# Designing an antibody Fv against a Pseudomonas DUF6088 family protein

The target is a DUF6088 family protein from Pseudomonas: MKTLPQTILEQSRQLPEGGMLAARDFLHLGSRAAVDQAFSRLAKAGLLIRVLRGLYVAPVTSRFGTRAPAVEKVVQALAQKTQDVITDSGARAANGLG

The starting Fv, with its heavy chain (HC) and light chain (LC) each numbered sequentially: VH: QVQLVQSGAEVKKPGASVKVSCKASGYTFNTNDISWVRQAPGQGLEWMGVIEEEGDTDYAQKLQGRVTMTTDTSTSTAYMELRSLRSDDTAVYYCARTILALPAVWGQGTTVTVSS VL: DIQMTQSPSSLSASVGDRVTITCRASEDIFISLSWYQQKPGKAPKLLIYAIFVRATGVPSRFSGSGSGTDFTLTISSLQPEDFATYYCQQDLDDETFGQGTKLEIK

This is the structural model for those sequences.
């Protein structure tokens, strides 16, 4: 049985450089407090890097060591996620208020 | 488009409470977080906290214990209640729709004056 | 606590000037820096996030730069409508704002 931090780390390794994890996407695995603490502890340990409130990226690990993802890749991922949220919000707004 | 309309100005005495409303239109309330930011006269912006789409809250440390943020999804309205008011709570209070933690759309502001 | 210090606190410039405003974080905030514009009597408006990404509808004369702890907002050719107070914000932890920079047009 995998722990919450182990699950978060495994998912982080499946993302391309600059790919983001949102803490709110892990609420099926634990309480909000437990999820937030797990992300915070992973970031404190250097295993994740906090980008914005509730949003994290994985460091890039290679034979040369560990570094933060390239800024342009993080920005590209953020722009894509922002576009996804805007598109979804438009559908919900039309559905909800007319 | 998305709009946030806040309740009207309030005058309160020290020790009272105030509850400011923030009504969203153009989207369902369950899709975005609402942040609250205040600005004392002639001063800068001060983050107060956020209520997330799922109902969870996170408050500025200085305000913990005095502030409560809630939502009513049936009316697409967020509320911020500040208790035990002091004169230095006199400010314009803003709500803002946050997209990925960014306060992108702001309400018009609600002036709260605390005086005897 | 991450503290954000802006400089200058105010400045005057002419239409057409290039203006820079700086913001310093008390610790490394990675890319978690935003800039806001606030005109008198109005709510703040998001200008730039993630150091250099312009929000929708923000003119190209606004640009951001910097890294780590030191960040700059640049207006390449100042326009009359740019008279405002500008705030930086870190949104990594506690979401603190800088104290603001008032830009006055001569």
């Amino acid at each position: 049985m995998k722990t919450l931090p182990q699950t978060i780390l495994e998912q982080s390794r499946q993302l391309p450089e600059g790919g983001m994890l949102a803490a709110r996407d892990f609420l099926h695995l634990g309480s909000r407090a437990a999820v937030d603490q797990a992300f915070s502890r992973l970031a404190k340990a250097g295993l994740l890097i906090r980008v914005l409130r509730g949003l994290y990226v994985a460091p890039v690990t290679s034979r040369f060591g560990t570094r933060a993802p390239a800024v342009e890749k993080v920005v590209q991922a953020l722009a894509q996620k922002t576009q996804d949220v805007i598109t979804d919000s438009g559908a919900r707004a039309a559905n909800g208020l007319g | 488009q998305v709009q946030l309309v806040q309740s009207g100005a309030e005058v309160k005495k020290p020790g009272a409470s105030v509850k400011v409303s923030c009504k969203a239109s153009g989207y369902t309330f369950n899709t975005n977080d609402i942040s609250w930011v205040r600005q004392a006269p002639g001063q800068g912006l001060e983050w107060m906290g956020v209520i997330e789409e799922e109902g969870d809250t996170d408050y500025a440390q200085k305000l913990q214990g005095r502030v409560t943020m809630t939502t009513d999804t049936s009316t697409s309205t967020a509320y911020m209640e500040l208790r035990s008011l002091r004169s230095d709570d006199t400010a314009v209070y803003y709500c803002a729709r946050t997209i990925l933690a960014l306060p992108a759309v702001w309400g018009q502001g609600t002036t709260v004056t605390v005086s005897s | 606590d991450i503290q954000m210090t802006q400089s200058p606190s105010s400045l005057s410039a002419s239409v057409g000037d290039r203006v820079t405003i700086t913001c310093r974080a008390s610790e490394d905030i990675f890319i978690s820096l935003s800039w806001y514009q606030q005109k008198p009597g109005k709510a703040p408006k998001l200008l730039i996030y993630a150091i250099f990404v312009r929000a929708t509808g923000v003119p190209s004369r606004f640009s951001g730069s910097g890294s780590g702890t030191d960040f700059t907002l640049t207006i390449s050719s100042l326009q009359p409508e740019d008279f405002a107070t500008y705030y930086c914000q870190q949104d990594l932890d506690d979401e603190t704002f800088g104290q603001g920079t008032k830009l006055e047009i001569k």

All structures and binding effects here come from computation, not from measurement.

## Step 1: HC Glu52Asp / LC Asp91Ser / LC Leu92Tyr

We begin with a predicted tie, so the starting design remains our baseline. HC Asp52 keeps the salt bridge to target Arg32, and LC Ser91 keeps the backbone hydrogen bond to target Arg53. LC Tyr92 adds contacts with target Val51 and Arg53, but losses elsewhere may offset them.

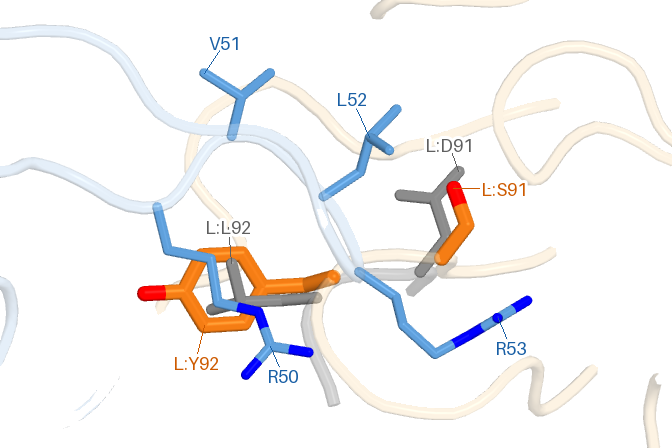
LC Leu92Tyr and Asp91Ser beside target Arg50 to Arg53, with old side chains gray, new ones orange and target residues blue. Here and below, any dashes link polar atoms that lie close in one sampled model; the discussion ignores those that don't recur across predictions.

## Step 2: HC Asn32Phe

The prediction stays level, and we keep the baseline. In CDR-H1, asparagine only grazes target Val85, whereas phenylalanine rests against Val85 and Ser89. The ring fits, but that alone is not enough here.

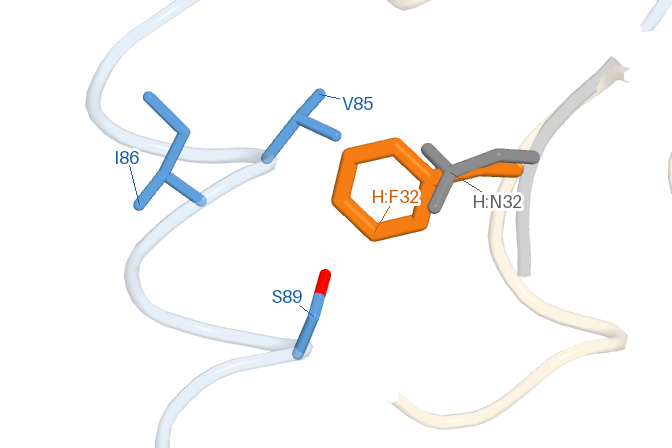
HC Asn32Phe with target Val85, Ile86 and Ser89.

## Step 3: HC Gly26Leu

This replacement draws even in the prediction and is set aside. Neither residue holds a steady contact. The pose shifts, and HC Glu54 forms salt bridges while HC Asp56 and LC Asp93 lose theirs, apparently an even exchange.

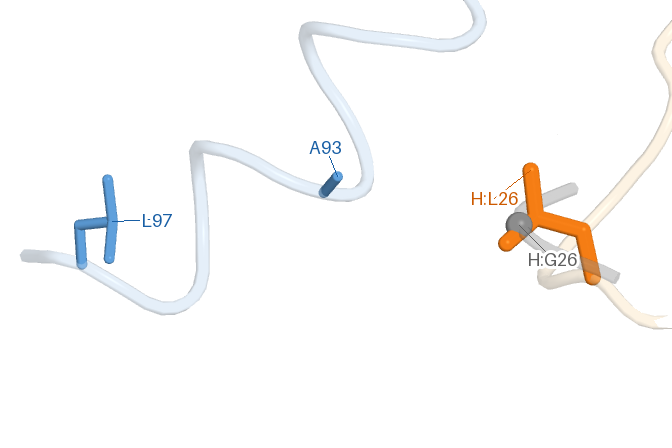
HC Gly26Leu with target Ala93 and Leu97.

## Step 4: HC Asp33Glu / HC Asp58Tyr / HC Leu100Ser

Here we have a predicted loss, so the baseline stands. HC positions 33 and 58 give up their salt bridges to target Arg24 and Arg53. In CDR-H3, HC Leu100 lies against target Leu55, Lys81, Thr82 and Val85, but little serine reaches only Leu55. The pose also shifts, bringing HC Glu52 near the like-charged target Asp36. Any of these could contribute.

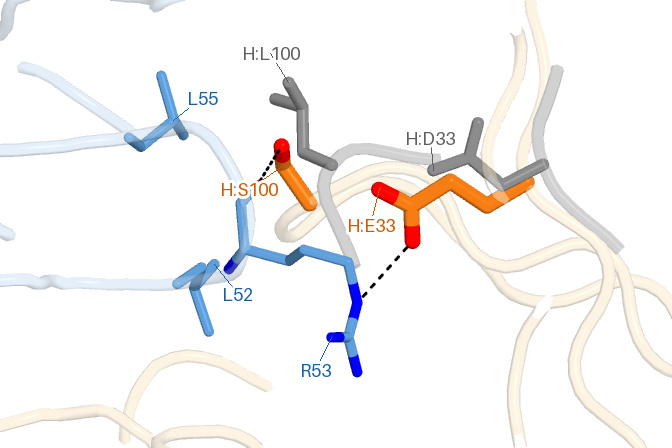
HC Leu100Ser and Asp33Glu with target Leu52, Arg53 and Leu55, the old binder overlaid on the new pose.

## Step 5: HC Gly26Ala / HC Thr28Val / LC Ser32Ile

This combination comes out behind in the prediction and is dropped. No reliable pose emerges, so we have no new contacts to read. The original HC residues make no steady contact, while LC Ser32 just brushes target Val51 and Leu52. Branched isoleucine might crowd that spot, but this is a guess.

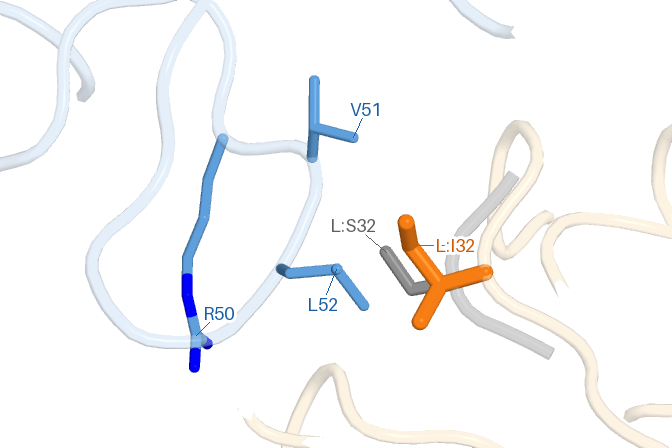
LC Ser32Ile with target Arg50, Val51 and Leu52.

## Step 6: HC Asp33Pro / HC Leu100Phe / LC Asp93Leu

Predicted binding is about unchanged, and the baseline stays. HC Pro33 loses the salt bridge to target Arg24, but the larger HC Phe100 extends to Arg24 and Ala22. LC Leu93 trades a salt bridge with target Arg50 for packing against it. Added packing may be compensating for lost charge pairs.

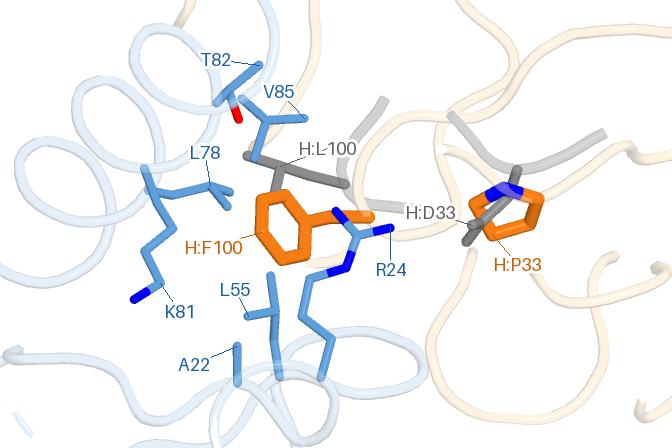
HC Leu100Phe and Asp33Pro with target Ala22, Arg24, Leu55, Lys81, Thr82 and Val85.

## Step 7: HC Gly26Phe / HC Thr31Ala / LC Asp93Asn

These replacements make no real predicted difference and are left out. HC Phe26 finds no steady partner, and HC Ala31, like threonine, only skims target Ser89. Neutral LC Asn93 loses the salt bridge to target Arg50, which again looks dispensable.

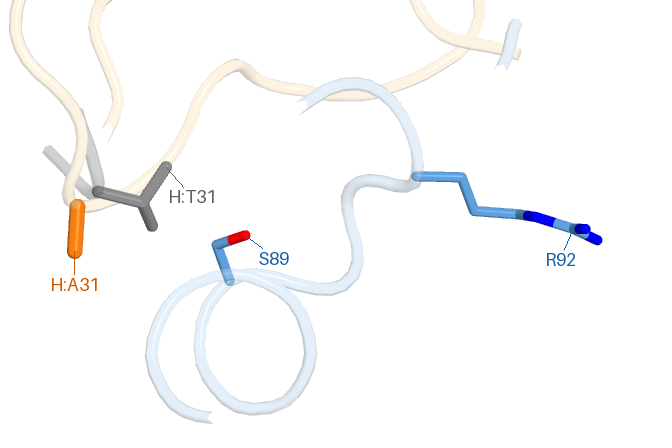
HC Thr31Ala with target Ser89 and Arg92.

## Step 8: HC Leu100Val

Valine matches leucine in the prediction, so we retain leucine. The shorter side chain lets go of target Val85 but picks up Leu78, keeping Leu55, Lys81 and Thr82. This patch seems to accept hydrophobic residues of several sizes.

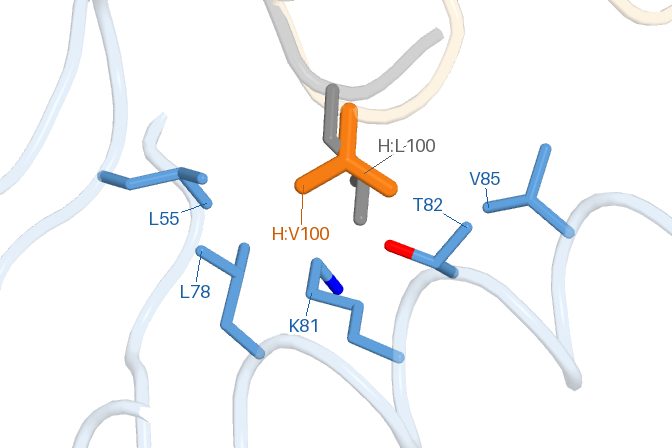
HC Leu100Val with target Leu55, Leu78, Lys81, Thr82 and Val85.

## Step 9: HC Asp33Thr / HC Asp58Lys / LC Ala50Val

The result is a predicted draw, leaving the baseline in place. The salt bridges from HC positions 33 and 58 disappear, while LC Val50 in CDR-L2 settles against target Leu78, which alanine hardly reaches. Those bridges also vanish in step 4, so their absence alone probably does not explain that loss.

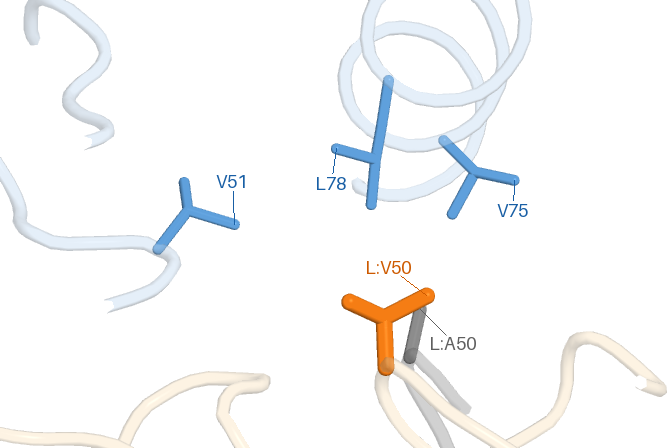
LC Ala50Val with target Val51, Val75 and Leu78.

## Step 10: HC Asp56Tyr / HC Ala101Gln / HC Ala104Asp

This design comes out ahead in the prediction and becomes the baseline. HC Gln101 in CDR-H3 keeps alanine's packing on target Arg53 and adds a hydrogen bond, which its amide is well suited to make. HC Tyr56 still lies against target Arg32, without the salt bridge, and HC position 104 has no steady contact either way. Elsewhere, HC Glu53 pairs with target Arg92. We cannot credit any one replacement.

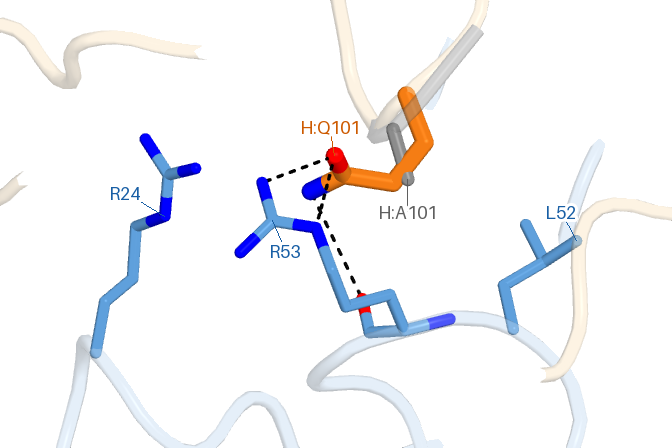
HC Ala101Gln with target Arg24, Leu52 and Arg53.

## Step 11: HC Thr31Lys / HC Leu100Phe / LC Ala55His

Against the new baseline, the prediction is flat, and nothing is adopted. HC Lys31 only grazes target Asp88, HC Phe100 loses leucine's contact with target Thr82, and LC His55 finds no steady partner. The hydrogen bond from HC Gln101 to target Arg53 also disappears.

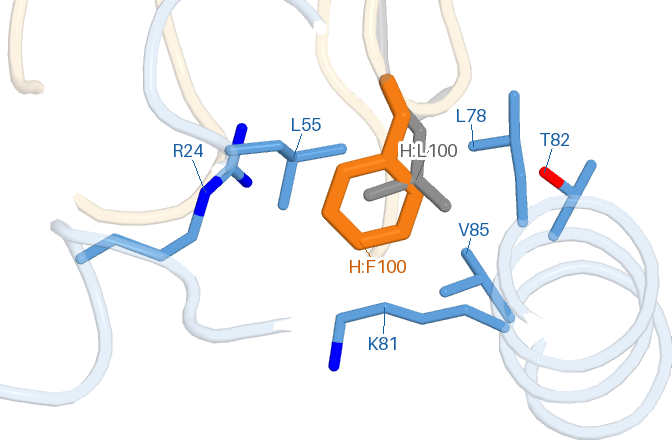
HC Leu100Phe with target Arg24, Leu55, Leu78, Lys81, Thr82 and Val85.

## Step 12: HC Thr31Lys

On its own, this replacement gives a predicted gain, and we carry it forward. Long lysine packs against target Ser89, which threonine only brushes. Nearby, HC Thr28 now packs and hydrogen bonds there too, although HC Glu53 loses target Arg92. The likely benefit is a closer fit of CDR-H1, since the lysine forms no salt bridge. Its companions in step 11 apparently mask the gain.

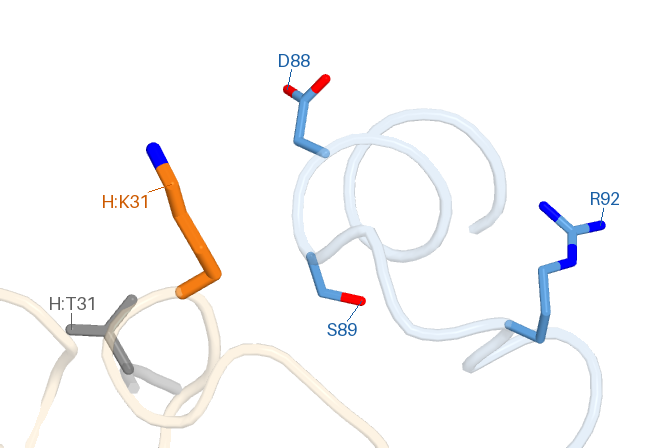
HC Thr31Lys with target Asp88, Ser89 and Arg92.

## Step 13: LC Leu92Lys

Lysine falls behind in the prediction, so leucine stays. This CDR-L3 position loses its packing on target Arg50 and Val51, leaving a backbone hydrogen bond to Arg50. A positive charge near target Arg50 and Arg53 is plausibly unwelcome, whereas uncharged tyrosine is tolerated in step 1.

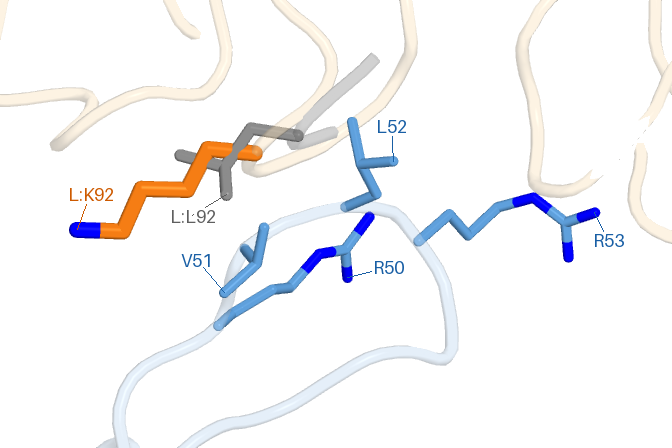
LC Leu92Lys with target Arg50, Val51, Leu52 and Arg53.

## Step 14: HC Asn32Phe / HC Leu100Phe / LC Ala55His

We see neither a predicted gain nor a loss, and the baseline holds. HC Phe32 covers target Val85, Ile86 and Ser89, and HC Phe100 adds target Leu55. LC His55 makes no steady contact. Meanwhile HC Ile99 loses target Ile86, so packing may simply be redistributed.

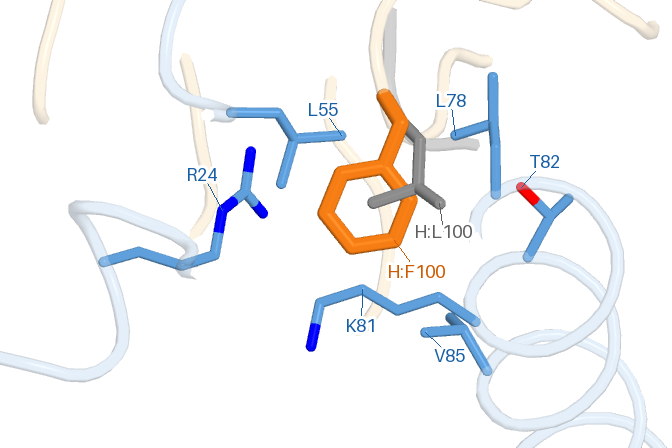
HC Leu100Phe with target Arg24, Leu55, Leu78, Lys81, Thr82 and Val85.

## Step 15: HC Asn32Phe / LC Ala55His / LC Asp91Ser

Together these bring a predicted gain, and all are kept. HC Phe32 again covers target Val85, Ile86 and Ser89, where asparagine makes only glancing contact, and LC His55 remains without a partner. LC Ser91 stops packing on target Leu52 but preserves the backbone bond to Arg53. HC Gln101 gains a bond to that arginine's backbone, while HC Thr28 releases target Ser89. Compared with step 14, either LC Ser91 or keeping HC Leu100 could make the difference.

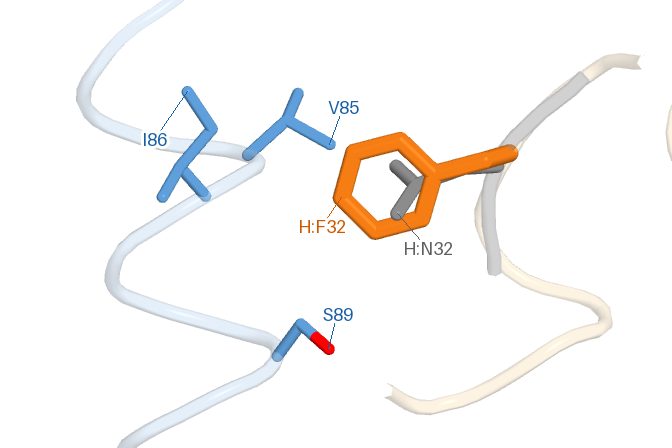
HC Asn32Phe with target Val85, Ile86 and Ser89.

## What this target wants

The best design carries HC Thr31Lys/Asn32Phe/Asp56Tyr/Ala101Gln/Ala104Asp and LC Ala55His/Asp91Ser. It comes out far ahead of the start in the prediction, with a confidently modelled interface.

Its sequence: VH: QVQLVQSGAEVKKPGASVKVSCKASGYTFNKFDISWVRQAPGQGLEWMGVIEEEGYTDYAQKLQGRVTMTTDTSTSTAYMELRSLRSDDTAVYYCARTILQLPDVWGQGTTVTVSS VL: DIQMTQSPSSLSASVGDRVTITCRASEDIFISLSWYQQKPGKAPKLLIYAIFVRHTGVPSRFSGSGSGTDFTLTISSLQPEDFATYYCQQSLDDETFGQGTKLEIK

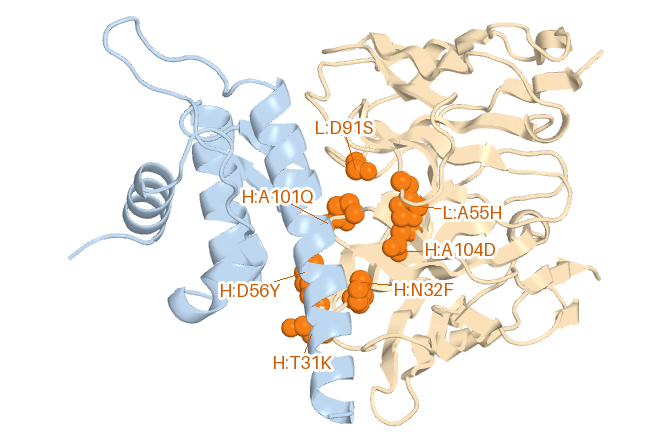
The final complex, with the target pale blue, the binder pale orange and changed side chains as orange spheres.

The predictions favor hydrophobic side chains along the target's helices: HC Phe32 and Ile99 around Val85, and HC Leu100 on Leu78 and Lys81. Lysine is favored at HC position 31, near target Ser89. LC Phe30, Ile31 and Phe52, never varied here, cover the patch around target Val51, Val74 and Val75.

Around the target's arginines, the favored design mixes charge, hydrogen bonds and packing. Arg53 meets HC Gln101, HC Asp58, LC Glu95 and the backbone of LC Ser91. Arg24 and Arg32 meet HC Asp33, Glu52 and Tyr56, while Arg50 meets LC Leu92. Several of the starting salt bridges appear expendable.

The predictions argue against lysine at LC position 92 and, less certainly, against serine at HC position 100 or isoleucine at LC position 32. Bulk at HC position 26 finds no steady contact and brings no predicted benefit.